User: This site on a Mycoplasmatota peptide deformylase mixes greasy side chains, charges and exposed backbone, mostly on loops. How can a nanobody satisfy that mixed chemistry?

Target: MLLMKDIIQDGHPTLRLRAKEVDLPLSEENLNTLREMMNYIENSQNDDLVEEYDLRPSVGLAAPQINLSLKMFCMKTLDENFETMHQYAVVNPKIVSYSEAQTYLPGGEGCLSVDEDTTGIVLRSKWIRVKAHFVDLKTGFIEFKEMKIKGYPAIVFQHEYDHLLGVMFTDKIEESKPDVNAIEFKIYEDELDEE

Starting nanobody: QVKLQESGGGLVQPGGSLRLSCASSVPSDLILYSGWYRQAPGKQRELVAGINFRGITNYADSVKGRFTISRDDAKNTVFLQMNSLTTEDTAVYYCNAFVLLDMVPRDYWGQGTQVTVSS

Co-folded model of the target and the binder:
Amino acid sequence: MLLMKDIIQDGHPTLRLRAKEVDLPLSEENLNTLREMMNYIENSQNDDLVEEYDLRPSVGLAAPQINLSLKMFCMKTLDENFETMHQYAVVNPKIVSYSEAQTYLPGGEGCLSVDEDTTGIVLRSKWIRVKAHFVDLKTGFIEFKEMKIKGYPAIVFQHEYDHLLGVMFTDKIEESKPDVNAIEFKIYEDELDEE
Amino acid sequence: QVKLQESGGGLVQPGGSLRLSCASSVPSDLILYSGWYRQAPGKQRELVAGINFRGITNYADSVKGRFTISRDDAKNTVFLQMNSLTTEDTAVYYCNAFVLLDMVPRDYWGQGTQVTVSS
Repeated sequence: MLLMKDIIQDGHPTLRLRAKEVDLPLSEENLNTLREMMNYIENSQNDDLVEEYDLRPSVGLAAPQINLSLKMFCMKTLDENFETMHQYAVVNPKIVSYSEAQTYLPGGEGCLSVDEDTTGIVLRSKWIRVKAHFVDLKTGFIEFKEMKIKGYPAIVFQHEYDHLLGVMFTDKIEESKPDVNAIEFKIYEDELDEE
Repeated sequence: QVKLQESGGGLVQPGGSLRLSCASSVPSDLILYSGWYRQAPGKQRELVAGINFRGITNYADSVKGRFTISRDDAKNTVFLQMNSLTTEDTAVYYCNAFVLLDMVPRDYWGQGTQVTVSS
């Protein structure tokens, strides 16, 4: 079970390497690593486990952040409307197209490998097209495919993708507000206990 | 971790006023939405008032014109001014914040503060 102690912090040299391609077919070891990474993300979204194990909540985790210089990462989040689940175990990704249109998260970005509070925003492409091997973690089935990702999930994908290139969000902080719209999350007016 | 701390509850007579405060352990620029909810004994928790990061507010019909939500971003604090209180306003009041921390949007809740309106 991955814990916060297993997450390396900014300043660690592995975070600045260009990660290696993952050998295919995917080894059992690397498949199990992806399962452990996704398990951290899922545990970090469970309030009881966050409290019990002192986890930081997360929607993404890249292999370099656990001191493995490999081109793989996991993410799991609903989109900004809380309608579509984006859950990916990603191997050897390539973003093949970036929109000219940009967006950002209104509170800026953060990650498990940066403990300091940061200020400022990070501009990301509003949508991306990616080619990657996507892994079904239950079965181990791997499918090479292209997909278009937009909005908040696209920001998460770009953030995790950057880790594979040795790039941290802190490299991309903008102090001045650009003339683009931030991601807008759906605002809840009523309690969710009726669901 | 995000921590929300309510204060300002207490005992007040009908027609009186109280001001609730909710202090946040995170800067207000990480808070996308703040709200006050209340729960009376034997009833479901209900929204009282909310305010988003742009300052747009919403109110339950039962409190419109009597309650005002506001925020002080420099103090990371959200307030609920409650005027013309009635016994129907007796409840535990909970602070809520929808916080985007580490790119993760989550609701956080305070422990609650008791408001009792009685003569």

Model: Substitutions can show us, each variant being compared with the reference, the best design so far. All structures and outcomes here are computed, not measured. Numbering runs sequentially along each chain, not by an antibody scheme.

User: Binder Y33 in CDR1 touches target I187. Binder M103 in CDR3 nestles among target L105, E109, I155, V156 and H159, its backbone hydrogen-bonding to Y152. Does binding drop with Y33->F and M103->A?

Model: Yes, predicted binding drops sharply, and no reliable pose emerges. Alanine may leave methionine's largely greasy pocket empty, but this pair cannot separate the two effects.

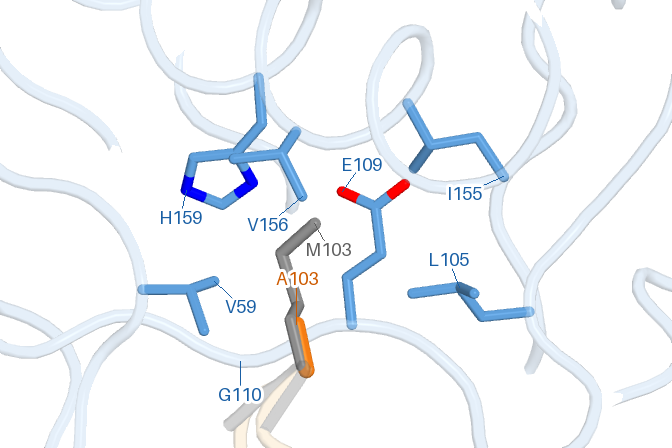
M103->A near target L105, I155 and H159, with the old side chain gray, the new one orange and target residues blue. Throughout, dashed lines are the polar contacts of just the one model drawn; the text counts only contacts that most of the models share.

User: Binder D102 in CDR3 forms a salt bridge with target R56 and touches G110. Does D102->Y improve binding?

Model: No, it is predicted to be roughly neutral. Tyrosine rests against target E116, perhaps making up for the lost bridge.

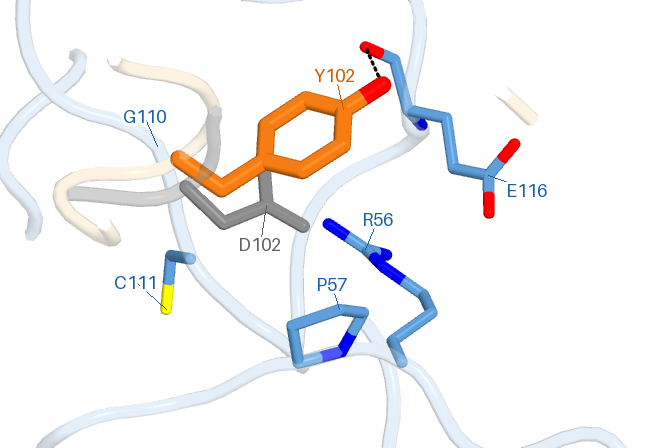
D102->Y near target R56, G110 and E116.

User: Binder R54 in CDR2 pairs with target E184, and binder V104 in CDR3 lies against target P57, S58 and V59. Do R54->H and V104->Q bind more tightly or more loosely?

Model: Far more loosely in the prediction, with no dependable pose. Losing a charge pair or crowding valine's niche with a longer, polar group could each be responsible.

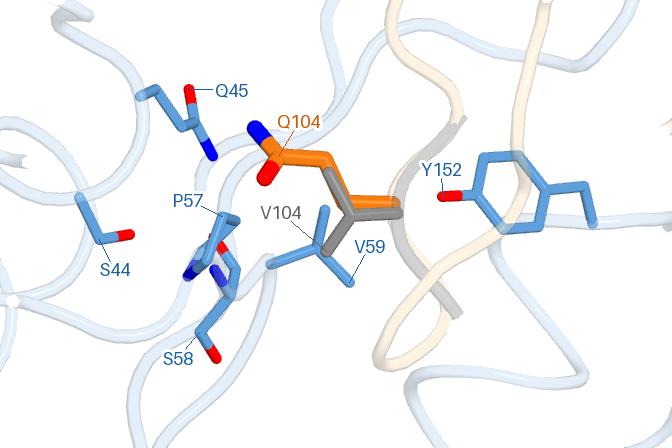
V104->Q near target P57, S58 and V59.

User: Back to binder D102, by target R56, and binder M103 in its pocket. With D102->N and M103->N, is binding tightened or loosened?

Model: Seemingly neither, as modelled. The pose shifts, and binder N102 hydrogen-bonds to the backbone of target P57, C111 and L112. Binder N103 loses target I155, V156 and H159, but keeps L105, E109 and the Y152 bond, and adds a bond to G110's backbone. Polar bonds may offset the lost packing.

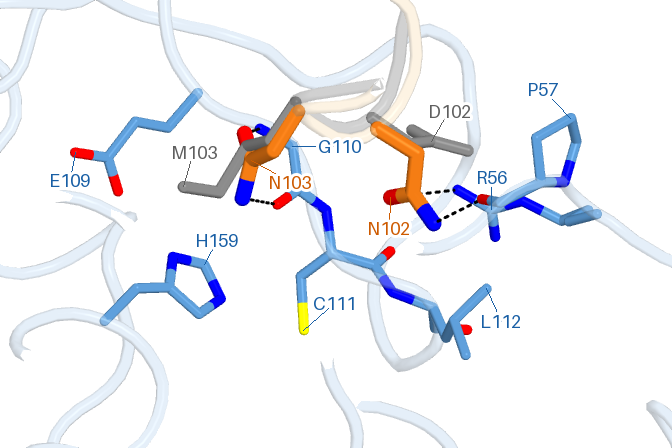
M103->N and D102->N near target P57, G110, C111 and L112.

User: Binder L32 in CDR1 touches target F185, and binder L100 in CDR3 touches target L105, P106 and F185. Any benefit from L32->I and L100->F?

Model: None; the pair is a predicted liability. Both still touch target F185, but the phenylalanine trades P106 for Y152 and the pose moves. The ring may be too bulky, though isoleucine could also contribute.

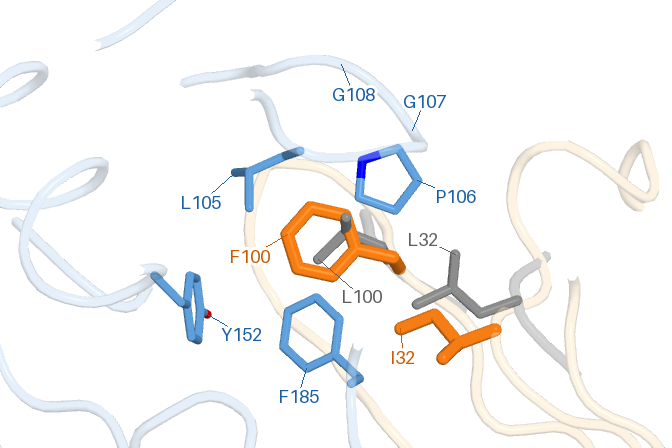
L100->F and L32->I near target P106, Y152 and F185.

User: Binder L30 in CDR1 rests on target G107, and binder N58 in CDR2 grazes target E189. How do L30->R and N58->T change affinity?

Model: They raise predicted affinity, and this variant becomes the reference. Binder R30 hydrogen-bonds to the backbone of target G107 and T118, while binder T58 makes no lasting contact. Arginine suits exposed carbonyls, a plausible explanation, although neither substitution is tested alone.

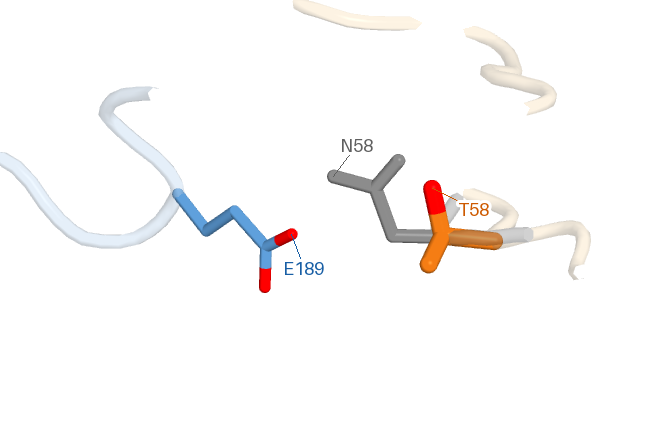
N58->T near target E189.

User: Binder L100 touches target L105, P106 and F185, and binder P105 in CDR3 touches target F82, Y152 and F185. Does binding fall with L100->W and P105->F?

Model: Yes, it is computed to fall steeply. The tryptophan touches only target G107, while the phenylalanine takes over leucine's former partners. Binder R30 swaps its backbone bonds for a salt bridge with target D117. Large rings and the loss of proline's rigidity probably distort the loop's fit.

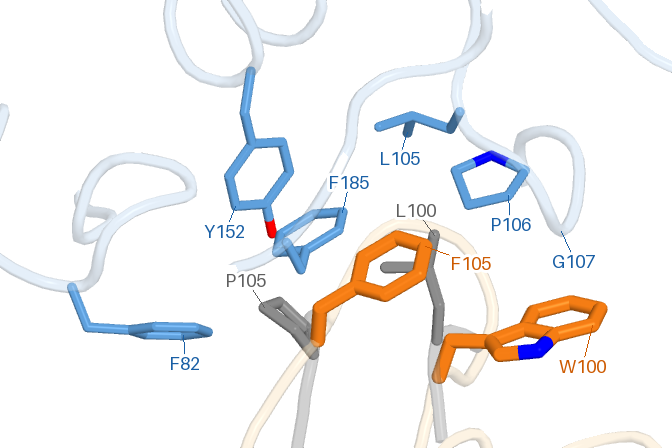
P105->F and L100->W near target F82, P106 and F185.

User: Binder V104 sits against target P57, S58 and V59. Does V104->N alone improve binding?

Model: No, predicted binding gets worse. Asparagine keeps the same neighbours, so the likely cost is sheltering an amide without a hydrogen-bond partner. That would fit the earlier glutamine too.

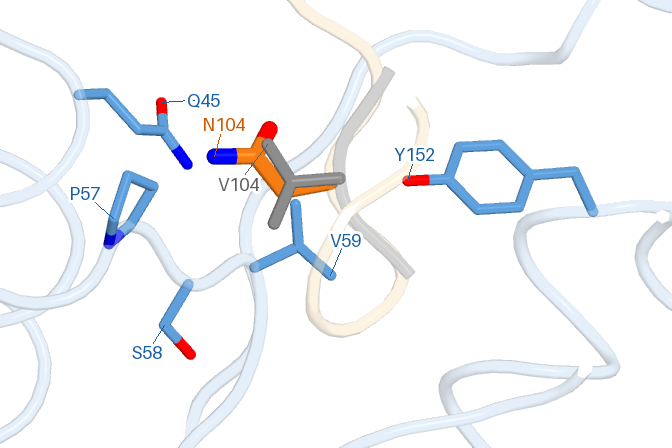
V104->N near target P57, S58 and V59.

User: Binder L32 now touches target P106 and F185, and binder R106 in CDR3 forms a salt bridge with target D47. Do L32->E and R106->N bind more tightly or more loosely?

Model: More loosely, by prediction. Glutamate keeps only target P106, and asparagine finds no stable partner. Both the broken bridge and a charge beside nonpolar surface could hurt.

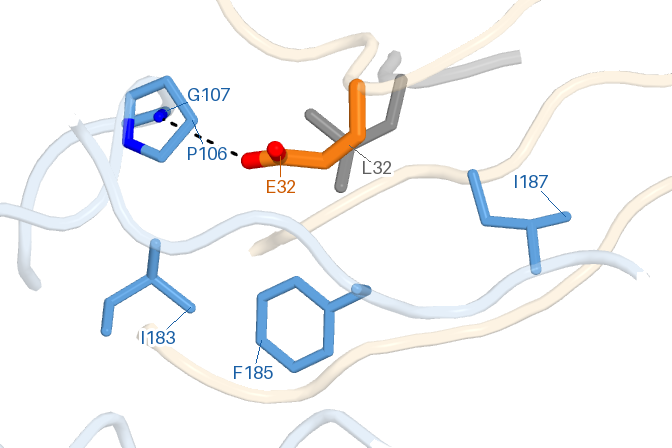
L32->E near target P106 and F185.

User: Binder D29 in CDR1 brushes target G107, while binder L32 lies on target P106 and F185. With D29->S and L32->M, is binding tightened or loosened?

Model: Apparently neither, in the model. Serine skims target P106 and G107, methionine keeps only P106, and binder R30 gains a salt bridge with target D117. Binder position 32 may not need to reach target F185.

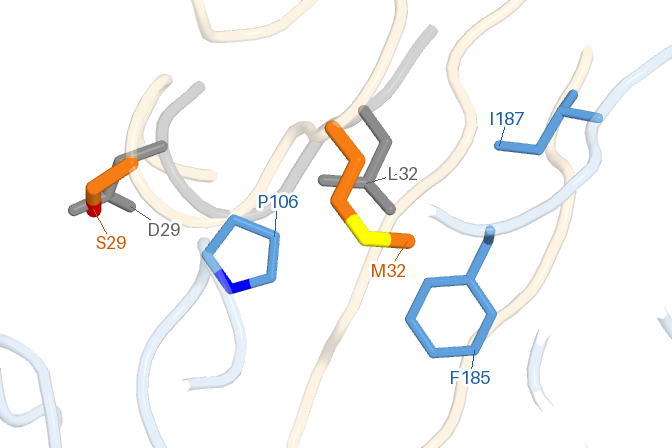
L32->M and D29->S near target P106 and F185.

User: Binder D29 is still at the edge of target G107, and binder D102 still pairs with target R56. Any benefit from D29->E and D102->P?

Model: None; a loss is predicted. Glutamate makes no persistent contact, proline touches only target G110, and binder R30 loses its backbone bonds. Proline offers no polar group and restricts the backbone, which may matter, but its share is uncertain.

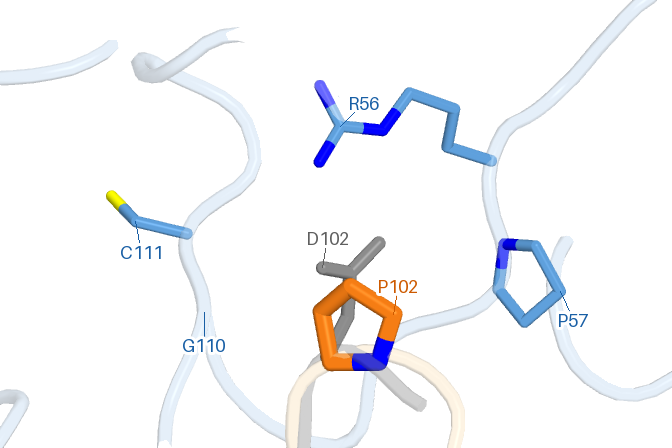
D102->P near target R56 and G110.

User: Binder L32 touches target P106 and F185, and binder D102 meets target R56 and G110. How do L32->V and D102->Y change affinity?

Model: They are expected to raise it, making this the reference. The pose shifts: valine keeps target P106, while tyrosine hydrogen-bonds to target R56 and lies against R56, P57, C111 and E116. Binder R30 now bonds to target E116's backbone instead. Since the tyrosine alone was neutral earlier, the gain may depend on the smaller valine or on the carried-over R30 and T58.

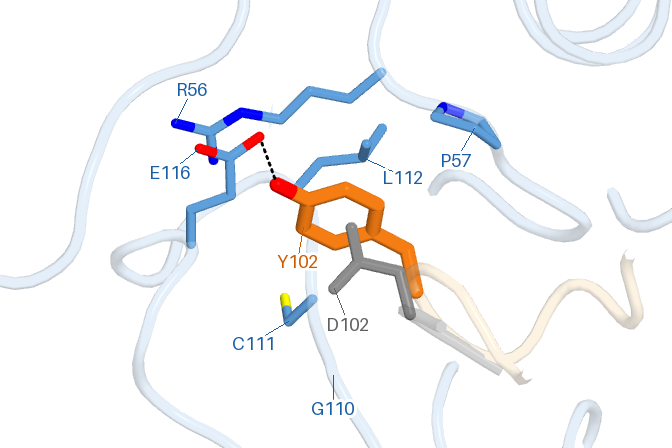
D102->Y near target R56, P57, C111 and E116.

User: With binder Y102 bonded to target R56 and touching P57, C111 and E116, does binding go down after Y102->Q?

Model: No, it stays level in the prediction. Glutamine keeps the bond to target R56 and adds one to P57's backbone, though binder M103 loses target I155 and V156. A ring seems optional here, and tyrosine stays.

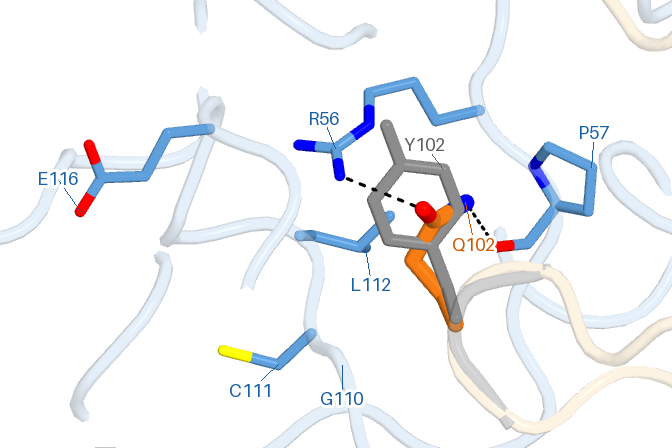
Y102->Q near target R56, P57 and C111.

User: Binder T57 in CDR2 has no consistent target contact. Does T57->K improve binding?

Model: No, the computed effect is about neutral. Lysine finds no steady partner either, so it probably stays in solvent.

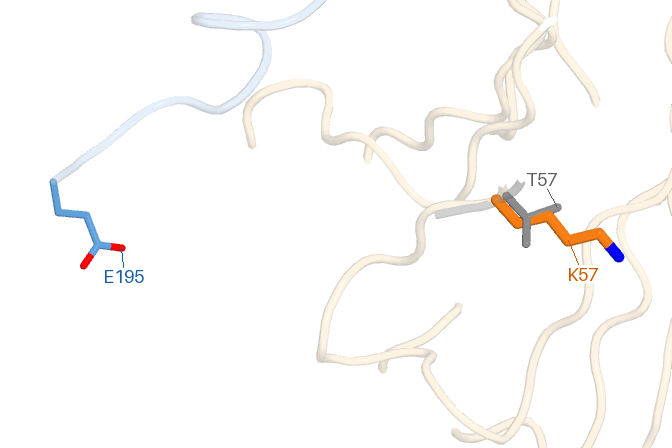
T57->K near target E195.

User: Binder Y33 rests on target I187. Does Y33->F alone bind more tightly or more loosely?

Model: More tightly than the reference, by prediction, so it is kept. Phenylalanine touches target I187 and Y188, and the binder's framework L47 replaces its Y37 against Y188. Dropping the hydroxyl probably suits this nonpolar patch. It also points to M103->A as the cause of the first variant's large loss, though the background differs.

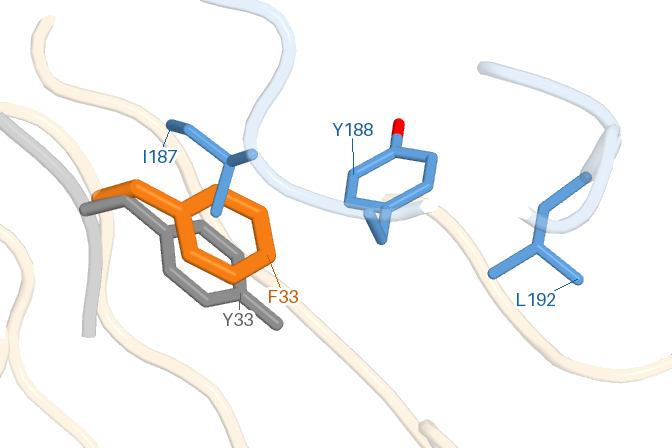
Y33->F near target I187, Y188 and L192.

User: Which design comes out best, and what does this target want?

Model: That last variant, carrying L30->R, L32->V, Y33->F, N58->T and D102->Y. It has a confidently modelled interface and is predicted to bind far better than the start.

Final nanobody: QVKLQESGGGLVQPGGSLRLSCASSVPSDRIVFSGWYRQAPGKQRELVAGINFRGITTYADSVKGRFTISRDDAKNTVFLQMNSLTTEDTAVYYCNAFVLLYMVPRDYWGQGTQVTVSS

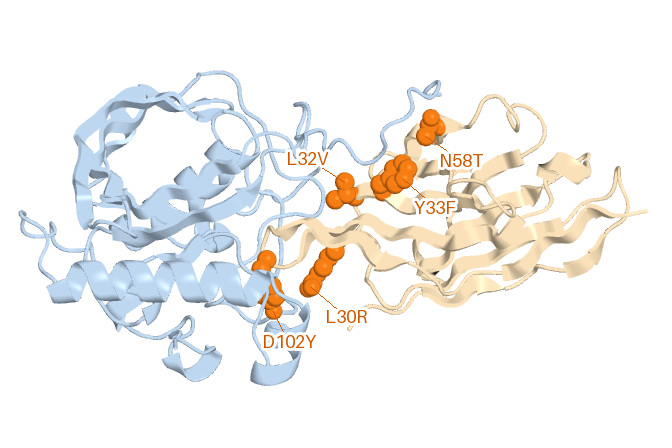
The whole final complex, with the target pale blue, the binder pale orange and side chains that differ from the start as orange spheres.

The predictions favor keeping the binder's CDR3 core: L100 against target L105 and F185, M103 in its pocket, a compact nonpolar V104, P105 among the target's aromatic rings, and R106 paired with target D47. Binder position 102 accepts several polar side chains, and asparagine at 103 is tolerated alongside asparagine at 102. In CDR1, they favor arginine at 30 reaching target backbone, a modest nonpolar residue at 32 against target P106, and phenylalanine at 33 against target I187 and Y188.

They disfavor an amide at binder position 104. With less certainty, because these come in pairs, they also argue against large rings at binder positions 100 and 105, alanine at 103, proline at 102, glutamate at 32, and giving up the arginine at 54 or 106.